Arginines, aspartates and exposed leucines make an awkward surface to bind. A partner has to cover the greasy patches while leaving nearby charges with water or a hydrogen-bonding companion. That was the problem posed by this site on a bacterial SGNH/GDSL hydrolase family protein.

The target: MASINPIRILLAGSSHTRLFFPFIESCLEGIAVVARLPCYAGRTDEILNSLTEWPLEGQDVVHVYSGHRDLMLNDDGLPFVNPGMFERNLRRIIEMLSSLTNAKIVFSNIPPVADSILRRDSGRNHRIIHYNRIINYVAGDSGVPVHDFYGFALRYQGGASKYLDGVHFSREFYREFGRNLSDYLIKIAPPRG

The starting design, a 63-residue minibinder: MERTYITKEEAEALMEKFKDNSLLDYNADDNPVEIPFDEEKGLAYLIFKDDDGDYWIFTLPLK

Predicted structure:
Amino acid sequence: MASINPIRILLAGSSHTRLFFPFIESCLEGIAVVARLPCYAGRTDEILNSLTEWPLEGQDVVHVYSGHRDLMLNDDGLPFVNPGMFERNLRRIIEMLSSLTNAKIVFSNIPPVADSILRRDSGRNHRIIHYNRIINYVAGDSGVPVHDFYGFALRYQGGASKYLDGVHFSREFYREFGRNLSDYLIKIAPPRG
Amino acid sequence: MERTYITKEEAEALMEKFKDNSLLDYNADDNPVEIPFDEEKGLAYLIFKDDDGDYWIFTLPLK
């Protein structure tokens, strides 16, 4: 059953977003028109370089997932985007999106990785927690809601089997996550006249 | 989930077949090097390459 004037949602992000997109689209069939970026939106600095090309016209909600690739370590053992730069990039992303669209801006935070990843990068989940605090601070300052992907993943009862490769999740996880995020997006969407 | 090892030729064929609909991962040994998407079958192929140069894959249904 299609709405006469459906909510228009743009999903912008990296591999998780590409993987859960079909489940969101299915959950919201007849309720919202869901689109994703044609291009990859990974690190916050990469997002800043592409924002003016995003298909923002007519969107009611823009969902952004970013930050995991920022906190991954380069060859020198340093984050690709350090915490200070990550904060500045997030503030600039919000500023630019607010100037380019009237859509409701919403973030998801960053889910934890499996123990298997920690063998090669023991600090990965500590950095995820730190970068999620930055997302919360910046979003709070700007009145931008944050969907709790980290908490959903942490509490998901699939245990260790929820991970496909230690970073990405099982089909069942993405199906259930897709329902959770779909419900959230509809809840925060602007009222339709 | 169990790894499925594939040849370099098989990995490259998948990457070429879906080159206009894939994600590249530039920065980690423990992440996929590429994720081609087969929209017709509703599948994502998470393609990995290890330090020995061997390729392996997870196939993830998306519908």

All structures and outcomes here were computed rather than measured, so they remain unverified predictions. Every swap was made in the binder, and each variant was compared with the working design, the best one up to that point.

The first variant combined W56Y and P61D. The binder's W56 had no lasting contact with the target, while P61 rested against the target's R171. When the pair was modeled, the complex was stabilized, and both swaps were kept. Y56 stayed uninvolved, but D61 added a backbone hydrogen bond to R171. Unlike proline, aspartate has a backbone NH to donate, which may have helped.

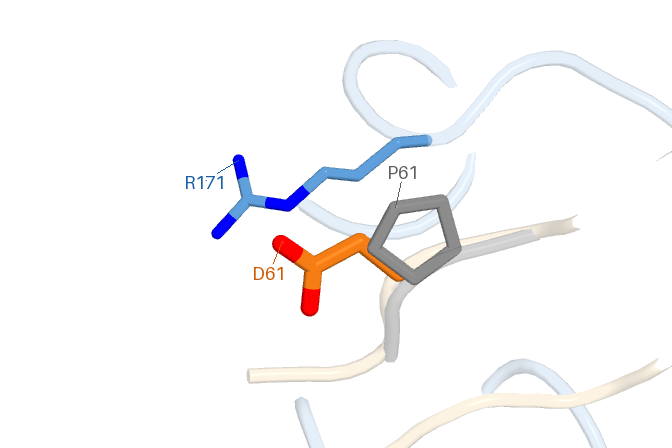
P61D beside the target's R171, with the old side chain gray, the new one orange and target residues blue. Dashes in these pictures mark polar contacts in a single prediction; the description keeps to bonds found in a majority of the models.

Next came M1F and N31W. M1 lay against the target's L164, and N31 only grazed its M72 and V167. These swaps were expected to weaken binding sharply. The model could not place the binder reliably, so there were no new contacts to read. Either large ring may have been too bulky.

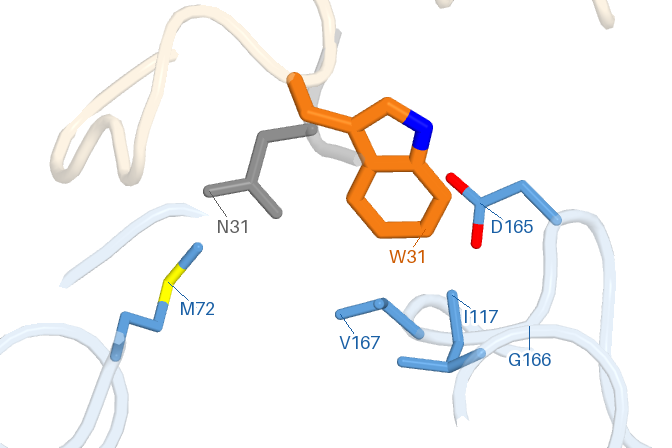
N31W laid onto the earlier pose, near the target's M72, I117, D165 and V167.

L23D and F37S changed two strand residues: L23 touched the target's S15, R18 and Y40, and F37 covered its R18 and L19. With both in place, predicted binding fell steeply, and no dependable pose emerged. Arginine's long stem offers a surface for nonpolar packing, and small polar residues probably left this patch uncovered.

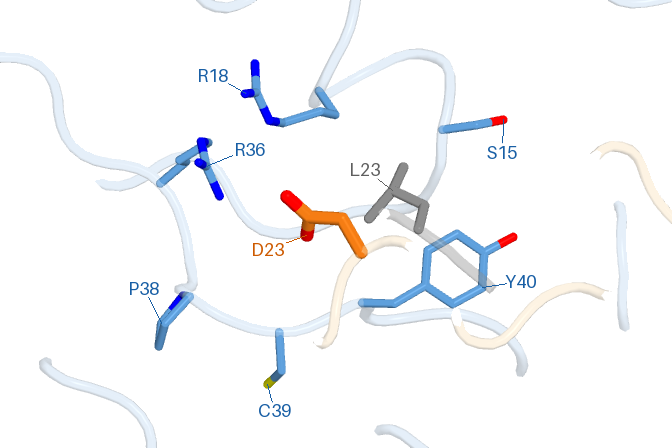
L23D laid onto the earlier pose, near the target's S15, R18, R36 and Y40.

Then there were D51E and K63L, both in loops. D51 formed a salt bridge with the target's R120, and K63 hydrogen-bonded through its backbone to the target's R171. The pair hurt predicted binding badly. L63 kept the backbone bond, but E51 lost the bridge. Glutamate has the same charge with a longer reach, so geometry may have mattered, though leucine could share the blame.

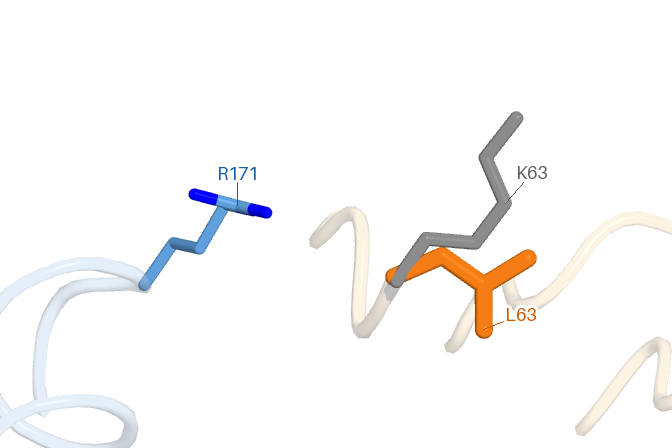
K63L beside the target's R171.

N31L, I35Y and E39F arrived together. N31 brushed the target's M72 and V167, I35 brushed its S15, and E39 made a salt bridge with its R18. According to the structural model, the trio greatly decreased binding, leaving the binder's position uncertain. Giving up a charge pair while adding bulk was a plausible cause.

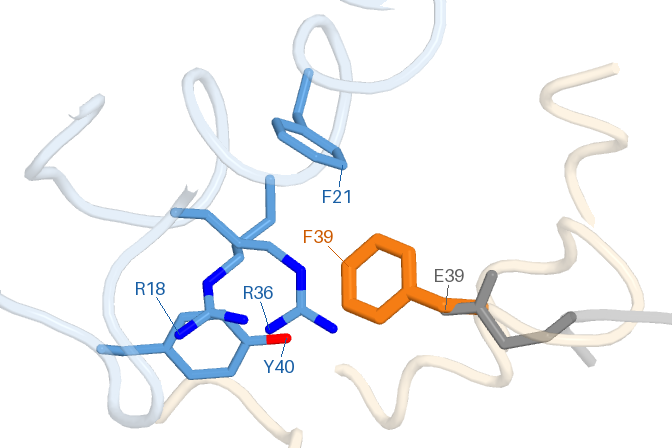
E39F with the target's R18, F21, R36 and Y40.

L23I and D25L shared the first strand. L23 sat against the target's S15, R18 and Y40, while D25 had no persistent partner in the working design. Given these swaps, the variant was expected to fall far short in binding. No trustworthy pose was found. Isoleucine's branch near the backbone might have fitted poorly, or L25 might have been too greasy for its surroundings.

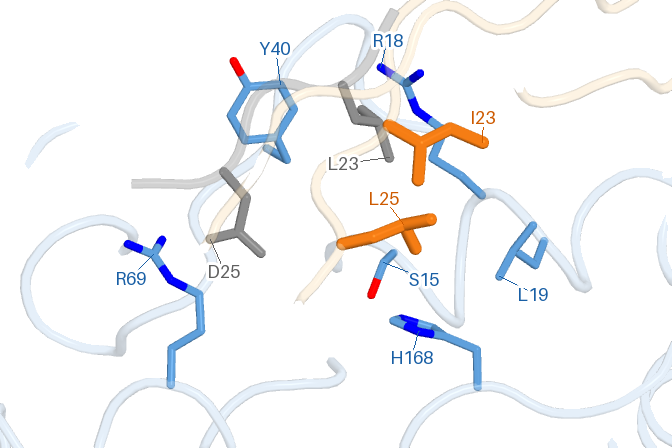
L23I and D25L with the target's S15, R18, Y40, R69 and H168.

Another variant paired L24M, at a position without a regular target contact, with F58Q, whose original ring lay across the target's L164 and D165. When it was modeled, the complex was strongly destabilized. M24 still had no partner, and Q58 touched only L164. That modest change did not readily explain so large a drop.

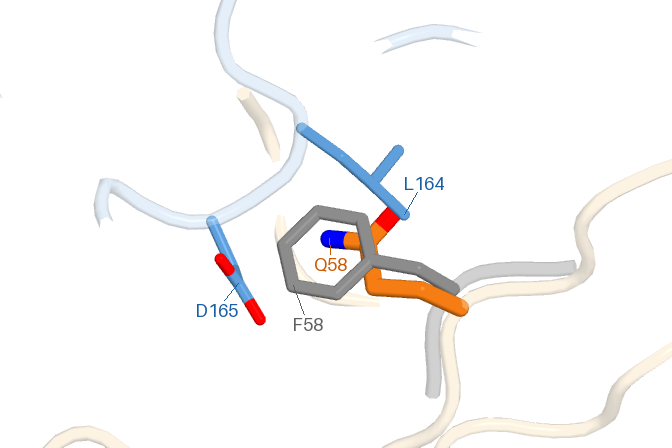
F58Q beside the target's L164 and D165.

F48Y and K63R followed. F48 leaned on the target's D165, and K63 made its backbone bond to the target's R171. The swaps were expected to leave binding about as it was, and were not kept. Y48 added a hydrogen bond to D165, and R63 preserved the backbone bond. An exposed hydrogen bond may do little more than replace one with water.

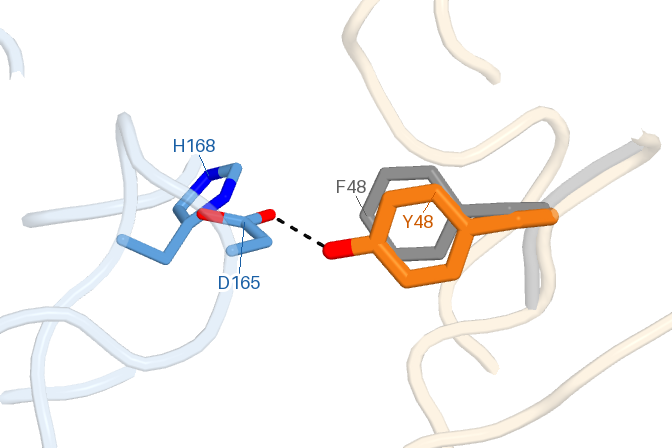
F48Y with the target's D165 and H168.

F48Q and F58Q replaced rings on neighboring strands, both touching the target's D165, with F58 also on its L164. With these glutamines in place, predicted binding rose, and this became the working design. Q48 barely reached D165, while Q58 hydrogen-bonded to the backbone of L164. Elsewhere, the binder's D25 gained hydrogen bonds to the target's S15 and H168, although some packing was lost. Amides may have suited this polar edge, but F58Q had fared badly alongside L24M, so its companion swap evidently mattered.

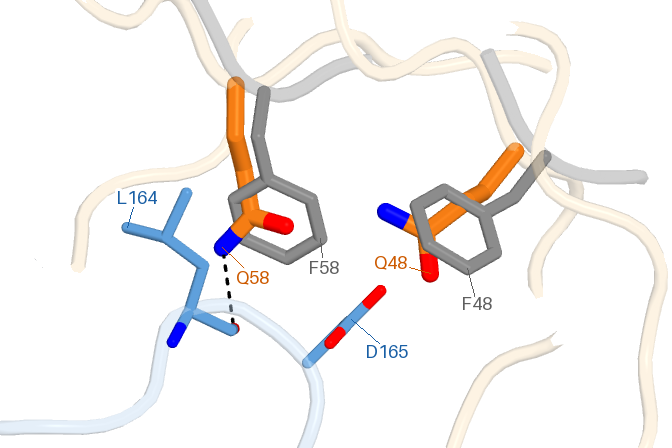
F48Q and F58Q beside the target's L164 and D165.

Consider T4K, D29N and P36L. Of the old residues, only D29 consistently engaged the target, through a backbone bond to its R120. The set helped predicted binding and was carried forward. K4 and L36 made no lasting contacts. N29 kept the bond, touched the target's R119 and hydrogen-bonded to the backbone of its I117 and R119, while the binder's D51 gained a salt bridge with R119. An amide can donate hydrogen bonds that a carboxylate cannot, a possible source of the gain.

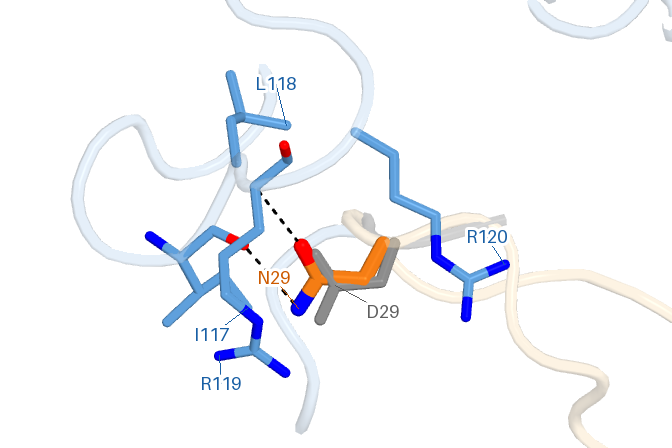
D29N with the target's I117, L118, R119 and R120.

L23V and D25N returned to the first strand. L23 touched the target's S15 and R18; D25 hydrogen-bonded to its S15 and H168 and formed a salt bridge with its R69. According to the model, binding decreased greatly. V23 contacted S15 and Y40 but missed R18. N25 hydrogen-bonded to S15 and Y40, without the H168 bond or the bridge, and the binder's D51 lost R119. Reach and charge may both have counted.

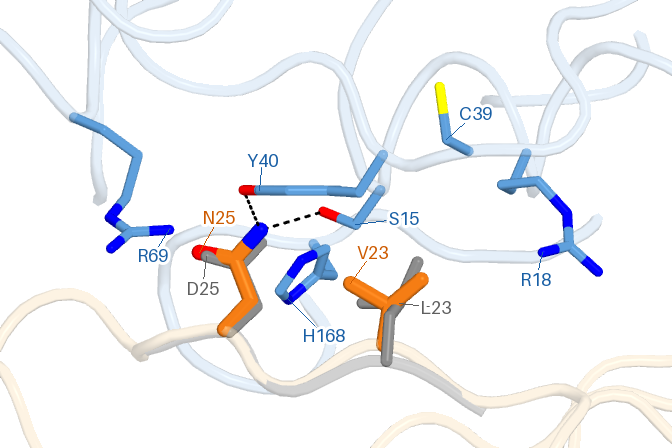
L23V and D25N with the target's S15, R18, Y40, R69 and H168.

In the variant with F37L and Q58K, the outgoing F37 spanned the target's R18 and L19, and Q58 bonded to the backbone of its L164. This design was expected to bind less well than the working one. K58 retained the bond, but L37 no longer reached L19, and the binder's E39 and D51 lost salt bridges to the target's R18 and R119. Leucine may have been too small to replace the ring.

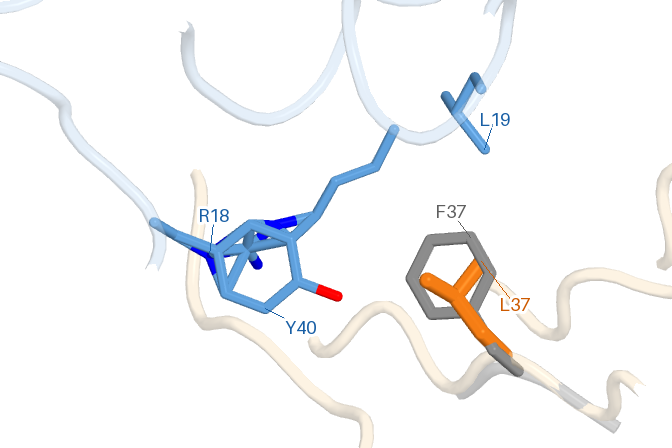
F37L with the target's R18, L19 and Y40.

N21G and Y26F each removed a polar group. N21 hydrogen-bonded to the target's R18, and Y26 rested on its M72. When they were modeled, the complex was markedly destabilized. The binder moved: G21 only skimmed the target's Y40, F26 lost contact, and L23 and D25 left the target's S15. New contacts from the binder's D20 to R18 and Y40 did not compensate. The original residues may have held the first strand in position.

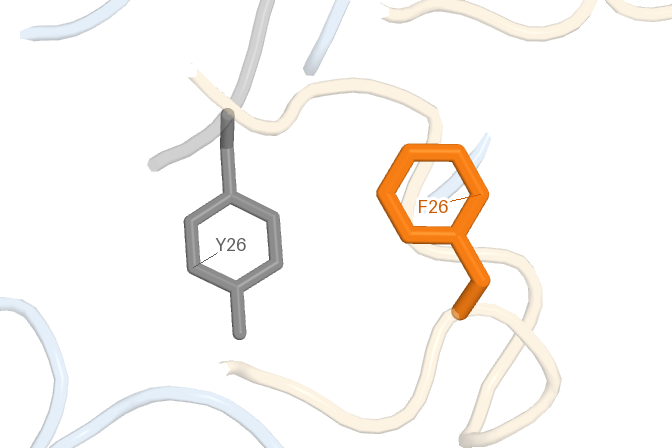
Y26F with the old binder laid onto the new pose, and no target residue close enough to draw.

M1N and N29L altered two loops. M1 touched the target's L164, and N29 bonded to its I117, R119 and R120. The pair was expected to improve binding and joined the working design. N1 stayed on L164, while L29 settled against different target residues: N74, D75 and F80. The binder's N27 gained hydrogen bonds to the target's R124 and D165. Nonpolar contact with F80 may have outweighed the surrendered bonds, though neither swap was tested alone.

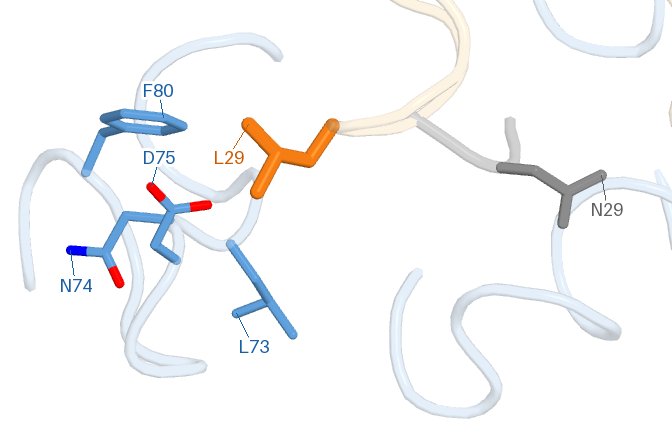
N29L with the old binder laid onto the new pose, near the target's L73, N74, D75 and F80.

L29D and Q48Y involved that leucine, on the target's N74, D75 and F80, and a glutamine now hydrogen-bonded to the target's D165. With both swaps in place, predicted binding fell. Y48 kept the bond, but the binder shifted and D29 merely grazed the target's R120 and R124. Tyrosine had appeared tolerable at 48 earlier, so suspicion fell on aspartate, a poor match for F80 and the like-charged D75.

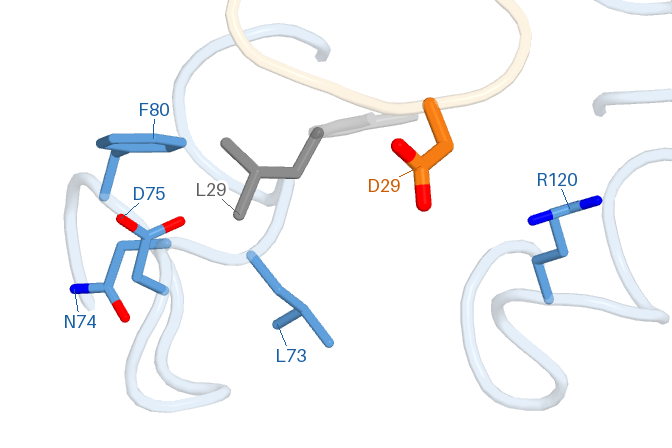
L29D with the target's L73, N74, D75, F80 and R120.

Now take N1Y, F37D and Q58L. N1 and Q58 touched the target's L164, with Q58 also bonding to its backbone, and F37 covered the target's R18 and L19. Together the swaps hurt predicted binding severely. Y1 added contacts with the target's S170 and R171, and D37 formed salt bridges with its R18 and R36. However, D37 abandoned L19, L58 could not make the hydrogen bond, and the binder's N27 lost its bonds to the target's R124 and D165. The new charge pairs apparently could not repay those losses.

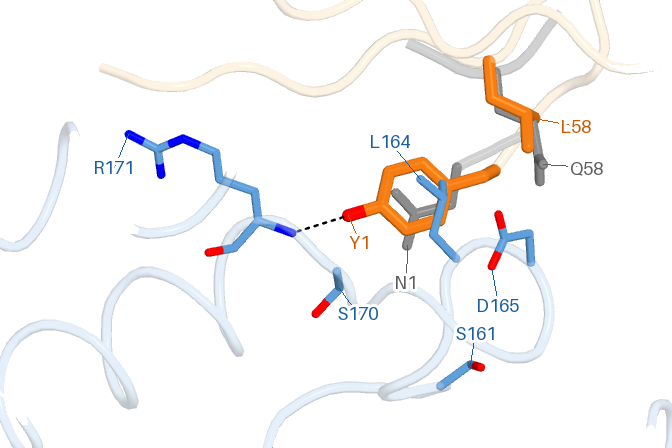
N1Y and Q58L with the target's S161, L164, D165, S170 and R171.

The best design overall was the one reached with M1N and N29L. It was predicted to bind far better than the start, with a confidently modeled interface, and differed from it by M1N, T4K, D29L, P36L, F48Q, W56Y, F58Q and P61D.

Its sequence: NERKYITKEEAEALMEKFKDNSLLDYNALDNPVEILFDEEKGLAYLIQKDDDGDYYIQTLDLK

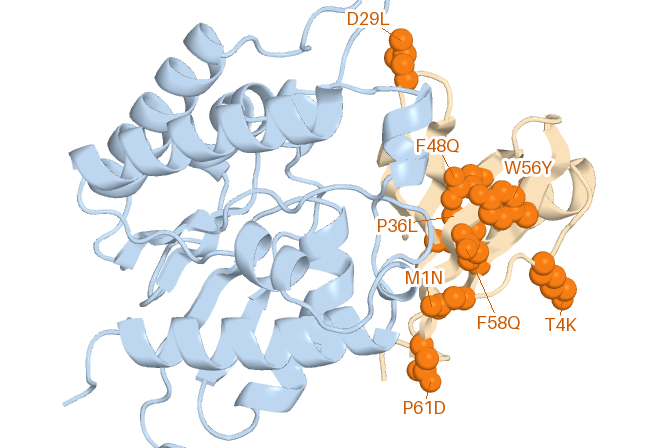
The whole final complex, with the target pale blue, the binder pale orange and side chains changed from the start as orange spheres.

Because swaps always came in groups, the preferences at single positions are inferences. The predictions favored nonpolar cover from the binder's L23 and F37 over the target's S15, R18, L19 and Y40, and from L29 beside its F80. The binder's L46, L60 and L62, never varied, supplied further packing around the target's L164, Y174 and P22.

Around those patches, the predictions favored well-placed polar groups: the binder's D25 at the target's S15 and H168, N21 and E39 at its R18, D51 at its R120, and Q48 and Q58 together at its D165 and L164. The binder's tail, including D61, held the target's R171 through backbone bonds. The changes to avoid, on this computed evidence, were smaller or differently branched residues at 23, loss of the ring at 37, loss of the acid at 25 or 39, a longer acid at 51, and bulky nonpolar residues at 31.